# Designing a minibinder against a Pedobacter DUF3168 protein

The target is a DUF3168 domain-containing protein from Pedobacter.

Target sequence: MKTAFDIVKDVRGMINVPEVLNYIDGKIYPFVMPSNSSKQNITVSVLSANNDWMQEATVNIRIHSPNINGTLPDLKHYDLISKIICSLTDSQYRDTFHTEVIEPGRLYRDQDGSHVCVVQIDYYSIQNNYKNI

Starting binder: QMSPREAERIILRAYAKGKKLARKAKKNPKDKKIREEAVRELKELIAEIEEGLDDPDFRELFELLKESVREMLKAVQ

The predicted pose of the binder on its target:
């Protein structure tokens, strides 16, 4: 059985590559990023999961960038990074899991005026105990 | 003759395809054309899965896959 930690490690591993890292000044964090960071960070977290013969999870990849001029979303950054992340995660098979993009990028504005762009993916893995049937 | 890795890849891709088809229909509940296309493609997917039932090494996994895709089809219909 894959835990939320295994799933996050798997998905982070797909995007923690030069094609992404060369275009951000921050890092890709599992679950949470430092609260005081003014850098372009990415976080990977599990929104929901279920357990059957096919283990399924919905994973959020959150793209963060400081506002421009204090108030405006960094649209060029969000557009660039979301496209790269989608190309790395859409309809992808890796060793023991498969991912599909279900939301290719959705911009949110938080109560504090900051912005985040969310790429949402589905994650599928056959439970190990069923692979020996 | 399929390797375990090939079977896993086929099963994962088929499962993901079924979920994508069902989700598209759910996102467009008033679009009869989208629903009918999803139903047609899910039925075709089930027929493809049934070909995997001929391999005794993976038959049980392909049965589980077929049951899951049938439930996705039922949810769309």
């Amino acid at each position: 059985m894959k835990t939320a930690f295994d799933i996050v490690k798997d998905v982070r591993g797909m995007i923690n590559v030069p094609e992404v890292l060369n275009y951000i000044d921050g890092k890709i964090y599992p679950f949470v990023m430092p609260s005081n960071s003014s850098k372009q960070n990415i976080t990977v977290s599990v929104l929901s999961a279920n357990n059957d013969w096919m283990q399924e999870a919905t994973v959020n990849i959150r793209i963060h960038s400081p506002n421009i001029n204090g108030t405006l979303p960094d649209l060029k950054h969000y557009d660039l990074i979301s496209k790269i992340i989608c190309s790395l995660t859409d309809s992808q098979y890796r060793d023991t899991f498969h991912t599909e993009v279900i939301e290719p990028g959705r911009l949110y504005r938080d109560q504090d005026g900051s912005h985040v762009c969310v790429v949402q993916i589905d994650y599928y893995s056959i439970q190990n105990n069923y692979k020996n049937i | 003759q399929m390797s375990p890795r090939e079977a896993e890849r086929i099963i994962l891709r088929a499962y993901a395809k079924g979920k994508k088809l069902a989700r598209k229909a759910k996102k467009n509940p008033k679009d009869k054309k989208i629903r009918e296309e999803a139903v047609r493609e899910l039925k075709e997917l089930i027929a493809e899965i049934e070909e995997g039932l001929d391999d005794p090494d993976f038959r049980e996994l392909f049965e589980l896959l077929k049951e899951s895709v049938r439930e996705m089809l039922k949810a769309v219909q």

All structures here are computed, and the effect of each substitution is inferred from those predictions rather than measured.

## The charged contacts of helix 1

The starting binder is the first template, the design that a candidate modifies and is compared with. The first candidate makes Lys19Arg in helix 1 and Glu60Met in helix 3. Lys19 forms a salt bridge with target Glu56 and lies against target Tyr124, while Glu60 rests on target Ile133. The predicted effect is neutral, and the template stays. Arg19 keeps both contacts, as suits another long cation, and Met60 only grazes target Tyr130 and Ile133.

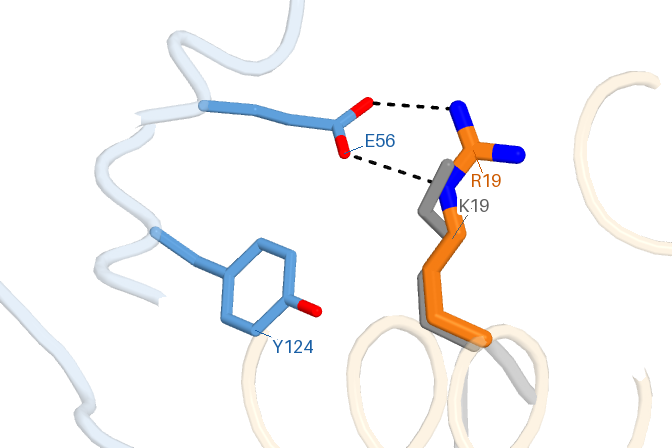
Lys19Arg beside target Glu56 and Tyr124, with the old side chain gray, the new one orange and target residues blue. The close-ups each come from a single predicted structure, whose polar contacts are dashed; the text follows the consensus of the predictions, so the two can differ.

The next candidate pairs Lys19Arg with Arg5Lys, where the arginine forms a salt bridge to target Asp95. It comes out ahead in the prediction and becomes the template. Both salt bridges survive, and binder Glu8 gains a hydrogen bond to target Tyr93. That bond may contribute, but neither substitution can be credited alone.

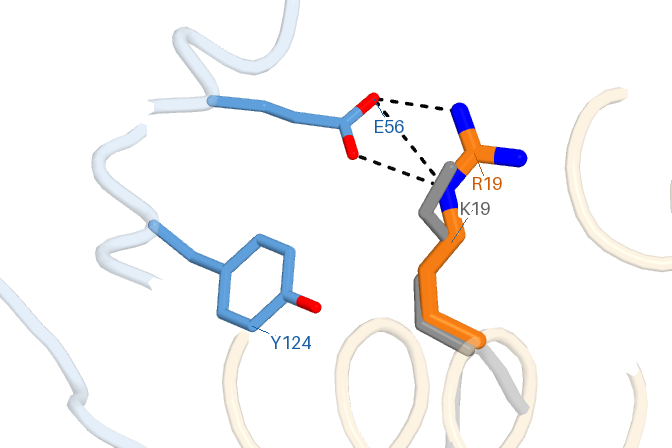
Lys19Arg with target Glu56 and Tyr124.

## The face of helix 1 along the target's strands

Leu12Tyr and Arg23Ile come next. Leu12 nestles among target Met54, Tyr93, Phe97, His98, Tyr124, Ser125 and Ile126; Arg23 lies on target Ile102 and pairs with target Asp122. The predicted loss is large, with no reliable binding pose. Tyrosine may be too bulky for so enclosed a site, and isoleucine cannot form a salt bridge.

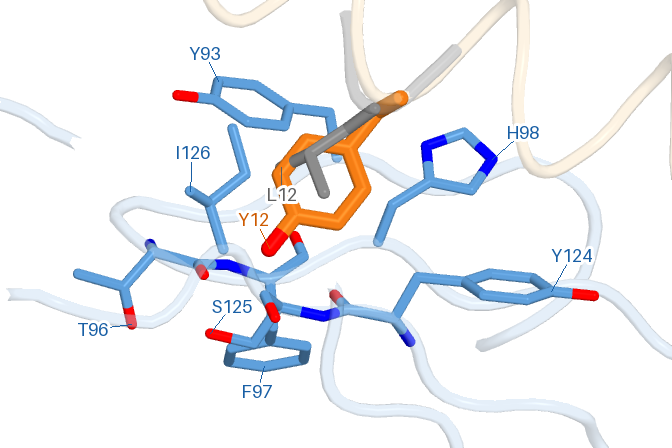
Leu12Tyr on the template's pose, among target residues including Tyr93, Phe97, His98 and Tyr124.

Another candidate combines Ala16Arg with Leu65Phe in helix 3. Ala16 sits against target Glu100 and Tyr124, and Leu65 against target Trp53. The pair is computed to be strongly unfavorable, and the binder cannot be placed with confidence. Both side chains grow where the surfaces already meet, so crowding is plausible.

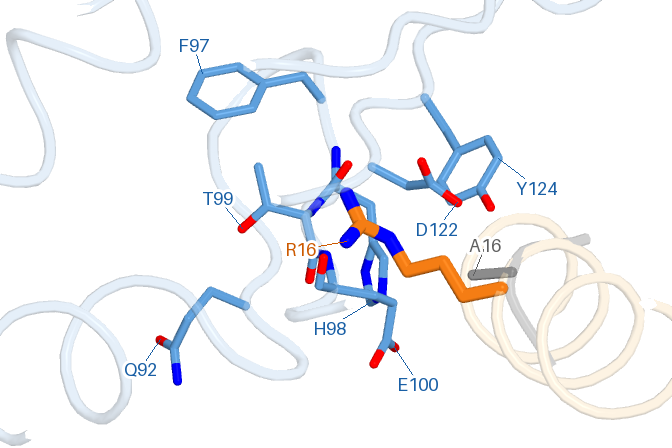
Ala16Arg on the template's pose, near target His98, Glu100 and Tyr124.

Tyr15Ser and Arg23Asn shorten two side chains. Tyr15 covers target Trp53, Met54, Glu56 and Tyr124 and hydrogen-bonds to that glutamate, while Arg23 reaches target Ile102 and Asp122. This candidate falls far behind in the prediction, without a convincing pose. Serine probably cannot replace the ring's broad surface, nor asparagine the arginine's charge.

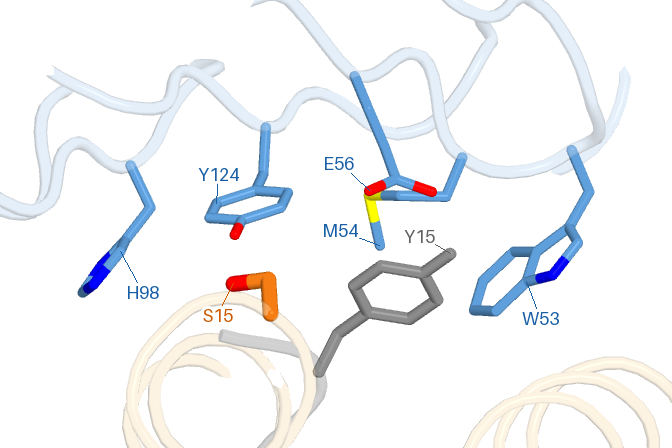
Tyr15Ser on the template's pose, facing target Trp53, Met54, Glu56 and Tyr124.

Arg9Phe and Arg23Tyr put rings in place of the arginines that lie on target Tyr93 and Ile102, respectively. They are predicted to impair binding severely. Both rings retain that packing, and binder Lys20 finds a salt bridge to target Glu100. However, the bridge to target Asp122 and binder Glu8's hydrogen bond disappear, suggesting that packing cannot substitute for these polar contacts.

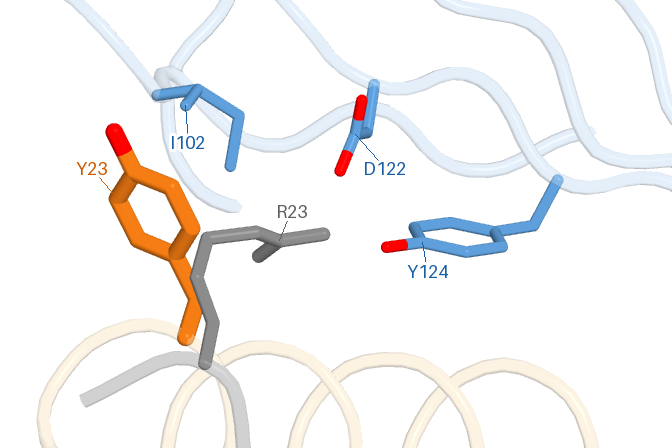
Arg23Tyr near target Ile102, Asp122 and Tyr124.

Arg13Lys alters a residue that just brushes target His98, and Tyr15Asp removes the ring spanning target Trp53 and Tyr124. The predicted effect is strongly negative, and no dependable pose emerges. Asp15 is the likelier cause, since it gives up aromatic packing and would bring a negative charge toward target Glu56.

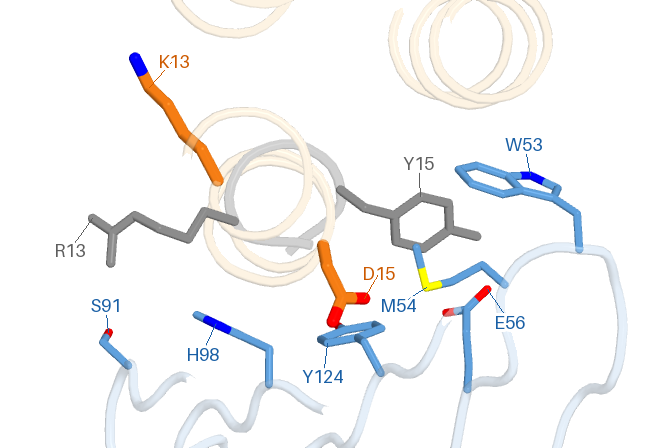
Tyr15Asp and Arg13Lys on the template's pose, with target Trp53, Glu56, His98 and Tyr124.

Arg9Glu reverses the charge beside target Tyr93, while Arg19Lys restores lysine opposite target Glu56. The result is a large predicted loss. The binder shifts, Glu9 makes no stable contact, and binder Glu8 loses its hydrogen bond. Lys19 preserves its position's contacts, which points toward Glu9: a carboxylate suits an aromatic face less well than a long cation does.

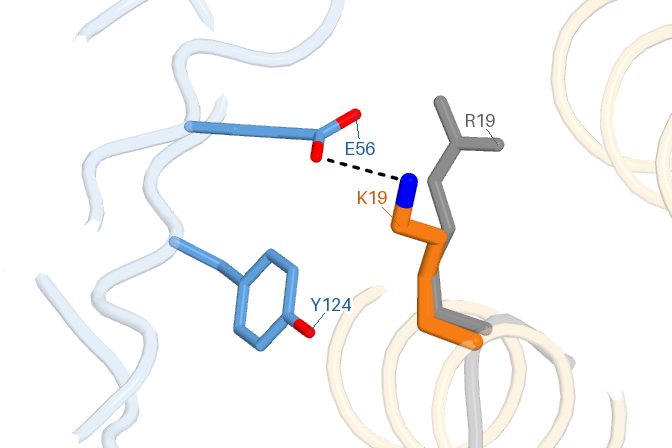
Arg19Lys next to target Glu56 and Tyr124.

Arg9Ala and Arg19Leu remove the cations that meet target Tyr93 and Glu56, respectively. The candidate comes out far behind in the prediction, its placement uncertain. Alanine probably falls short of the tyrosine, and leucine offers the glutamate no partner.

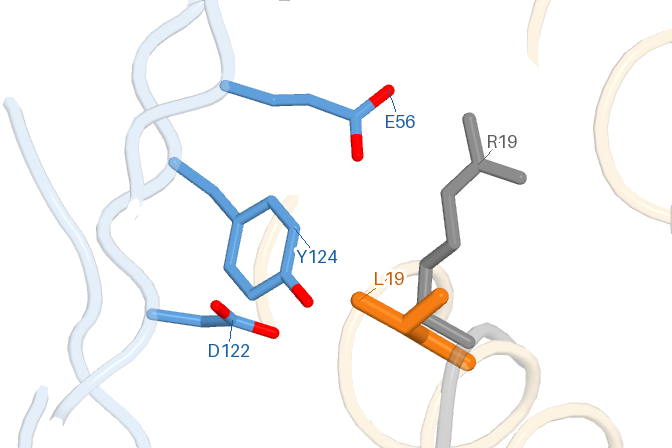
Arg19Leu on the template's pose, near target Glu56, Asp122 and Tyr124.

Ala16His enlarges the residue against target Glu100 and Tyr124, and Arg23Asn again replaces the partner of target Asp122. The combination is computed to be highly unfavorable. His16 fits, hydrogen-bonding to target His98 and Glu100, but Asn23 makes no lasting contact. Binder Glu8 loses its hydrogen bond, Arg9 leaves target Tyr93 and Leu12 leaves target Ile126, with Arg13 and Glu8 taking over that packing. The new bonds apparently cannot offset the missing salt bridge and the rearrangement.

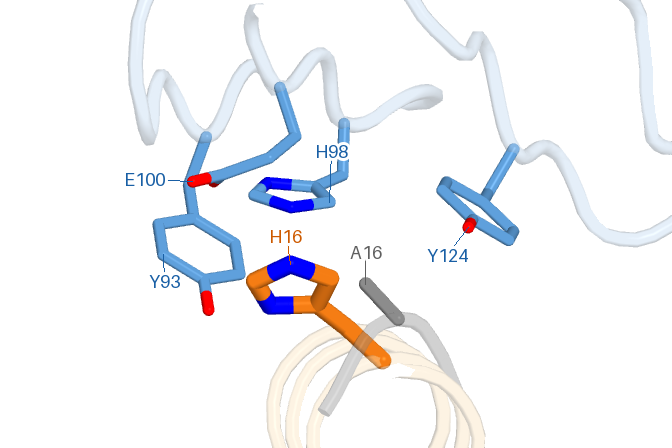
Ala16His among target Tyr93, His98, Glu100 and Tyr124.

Tyr15Asn and Ala16Arg change adjacent residues that both touch target Tyr124. Binding is predicted to be greatly impaired, and no pose is trustworthy. Lost ring packing, crowding by the arginine, or both could be responsible.

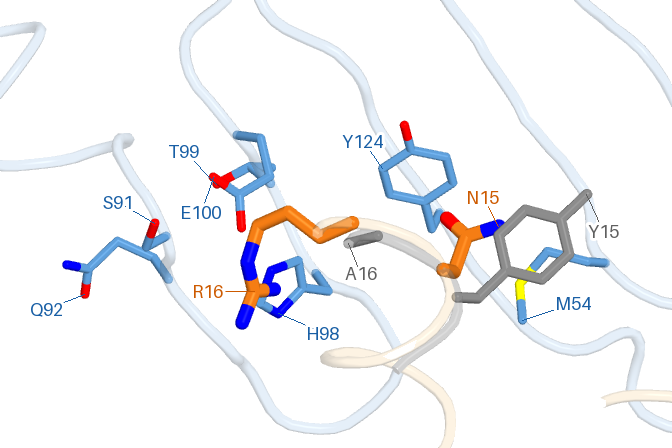
Tyr15Asn and Ala16Arg on the template's pose, near target Met54, His98, Glu100 and Tyr124.

Arg9Lys keeps a cation by target Tyr93, while Tyr15Pro replaces the ring that hydrogen-bonds to target Glu56. The predicted loss is again large, with the binder's position unresolved. Proline is the stronger suspect, because it removes the ring and tends to disrupt a helix.

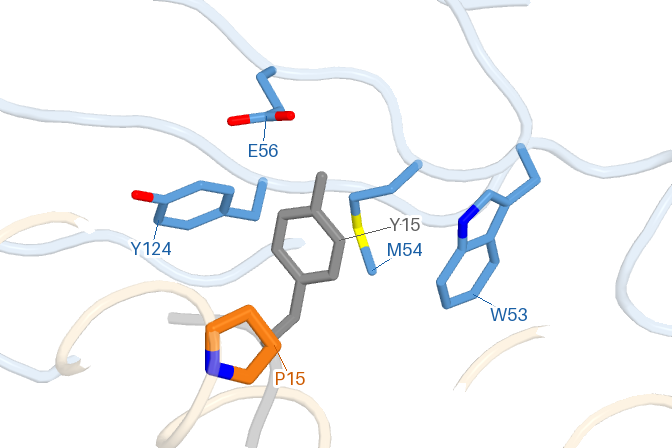
Tyr15Pro on the template's pose, opposite target Trp53, Met54, Glu56 and Tyr124.

## The target's Tyr93 and Trp53 patches and their surroundings

Arg9Glu, at the contact with target Tyr93, now accompanies Ala38Asn, at a helix 2 position with no steady target contact. The predicted effect is strongly negative, and the pose is uncertain. This fits the earlier Glu9 result, although asparagine could also weaken helix 2.

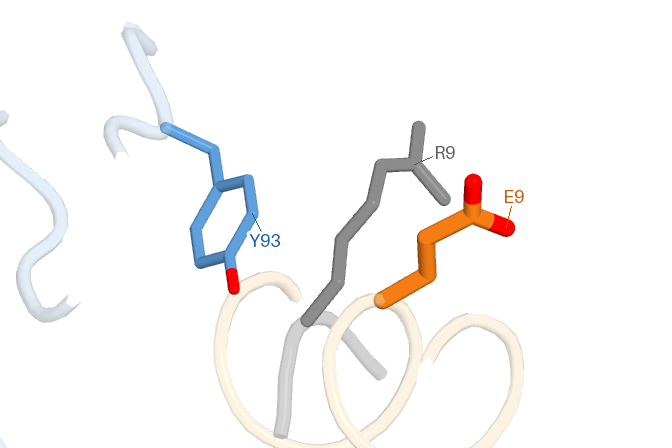
Arg9Glu on the template's pose, beside target Tyr93.

Tyr15Met and Leu61Met alter two residues that share target Trp53; Leu61 also touches target Tyr130. The candidate lands far behind in the prediction. The binder adopts a different pose, with Met15 on target Phe31 and Met61 on target Phe5, Val8, Lys9 and Pro30. Hydrophobic character alone seems insufficient to hold the original site.

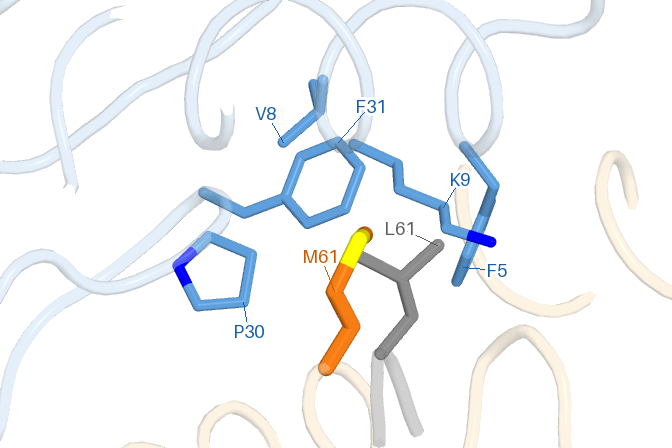
Leu61Met with target Phe5, Val8, Lys9, Pro30 and Phe31, the template overlaid on the candidate's pose.

Arg9Lys and Arg19Lys exchange the cations facing target Tyr93 and Glu56. The prediction is essentially unchanged, so the template stays. Both lysines keep the arginines' contacts. This candidate differs from the Arg9Glu and Arg19Lys pair only at position 9, tying that earlier loss to the glutamate.

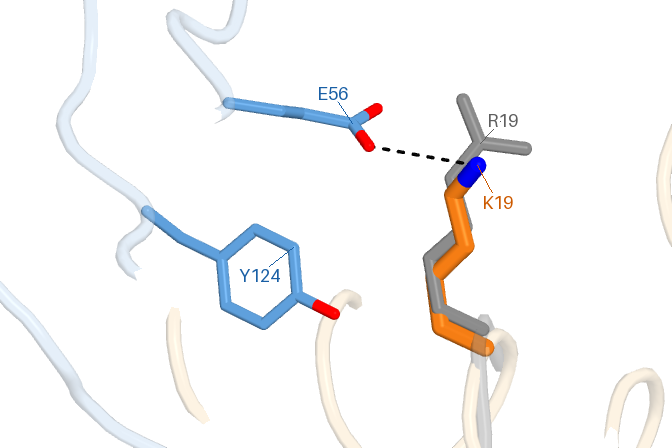
Arg19Lys alongside target Glu56 and Tyr124.

Arg13Gly and Ala22Glu lie at the margins: Arg13 grazes target His98, and Ala22 has no regular target contact. They bring a predicted gain, and this candidate becomes the template. Gly13 still only skims the histidine and Glu22 has no steady partner on the target, so the contacts do not explain the gain.

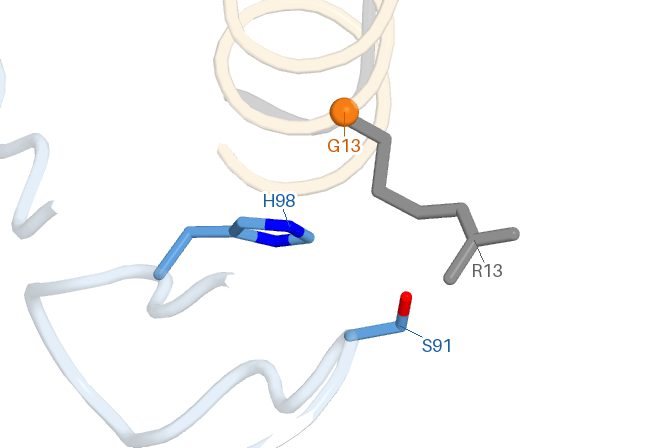
Arg13Gly near target Ser91 and His98.

In this template Ala16 touches target His98, Glu100 and Tyr124, and Leu61 touches target Trp53, Tyr130 and Ile133. Ala16Gly with Leu61Lys is computed to be unfavorable. Gly16 makes only faint contact. Lys61 leaves both aromatic rings, hydrogen-bonds to the backbone of target Lys131 and rests on that residue and Ile133. Binder Lys20 gains salt bridges to target Asp90 and Glu100, but these additions seemingly fail to repay the lost packing.

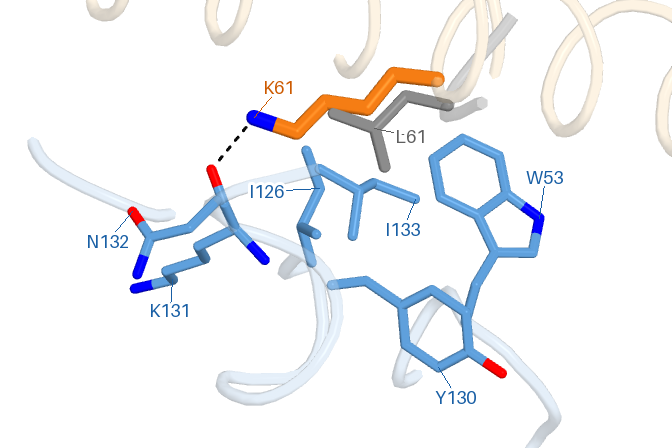
Leu61Lys among target Trp53, Tyr130, Lys131 and Ile133.

Arg9Lys, at the contact with target Tyr93, is next combined with Lys32Pro, at a helix 2 position outside the interface. The prediction shows neither gain nor loss, and the template is retained. Lys9 stays on the tyrosine, and Pro32 remains clear of the target.

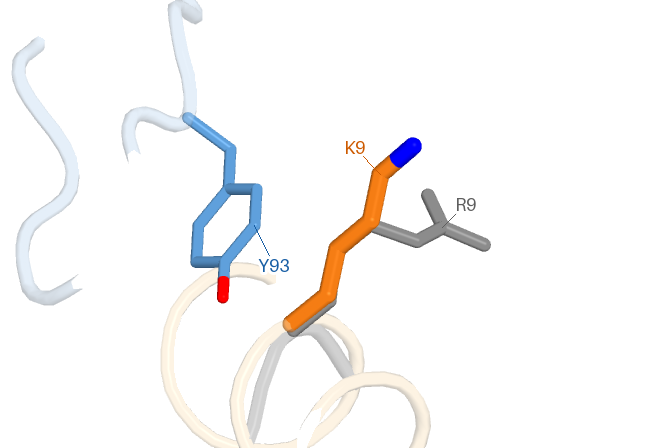
Arg9Lys against target Tyr93.

Another candidate joins Arg9Lys to Ile10Thr; Arg9 lies on target Tyr93, whereas Ile10 has no steady target contact. The predicted effect is neutral, leaving the template in place. Lys9 again preserves the packing, and Thr10 adds no contact.

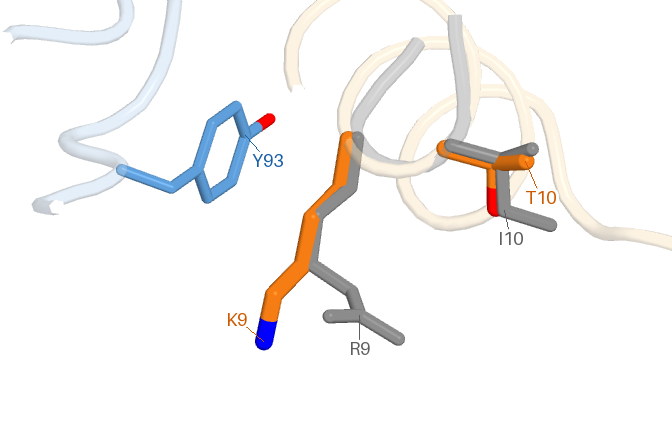
Arg9Lys and Ile10Thr with target Tyr93.

## The interface as a whole

The best design carries Arg5Lys, Arg13Gly, Lys19Arg and Ala22Glu. It comes out ahead of the starting binder in the prediction, with a confidently modelled interface.

Final binder: QMSPKEAERIILGAYAKGRKLERKAKKNPKDKKIREEAVRELKELIAEIEEGLDDPDFRELFELLKESVREMLKAVQ

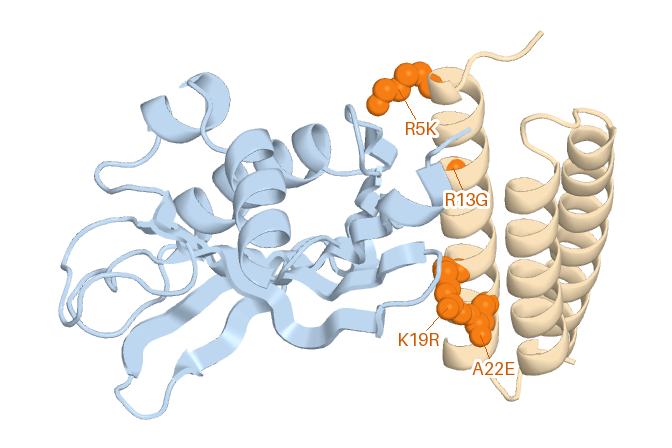
The final complex, with the target pale blue, the binder pale orange and side chains that differ from the start as orange spheres.

The predictions favor a closely fitted core on helix 1, though paired substitutions leave most individual contributions inferred. Binder Leu12 fills the site lined by target Met54, Phe97 and Tyr124. Tyr15 supplies a ring for target Trp53 and a hydroxyl for target Glu56, and every candidate replacing it suffers a large predicted loss. Alanine is the best-supported choice at position 16. Binder Ile11 and the helix 3 leucines 61, 64 and 65 provide nonpolar packing around target Trp53.

Around this core, the predictions favor long cations: lysine or arginine at binder position 9 for target Tyr93 and at position 19 for target Glu56, Lys5 for target Asp95, and Arg23 for target Asp122. Binder Glu8 complements target Lys131 and Tyr93. They argue against an acid at position 9, uncharged residues at 19 or 23, extra bulk at 12, and trading the core's packing for additional polar contacts.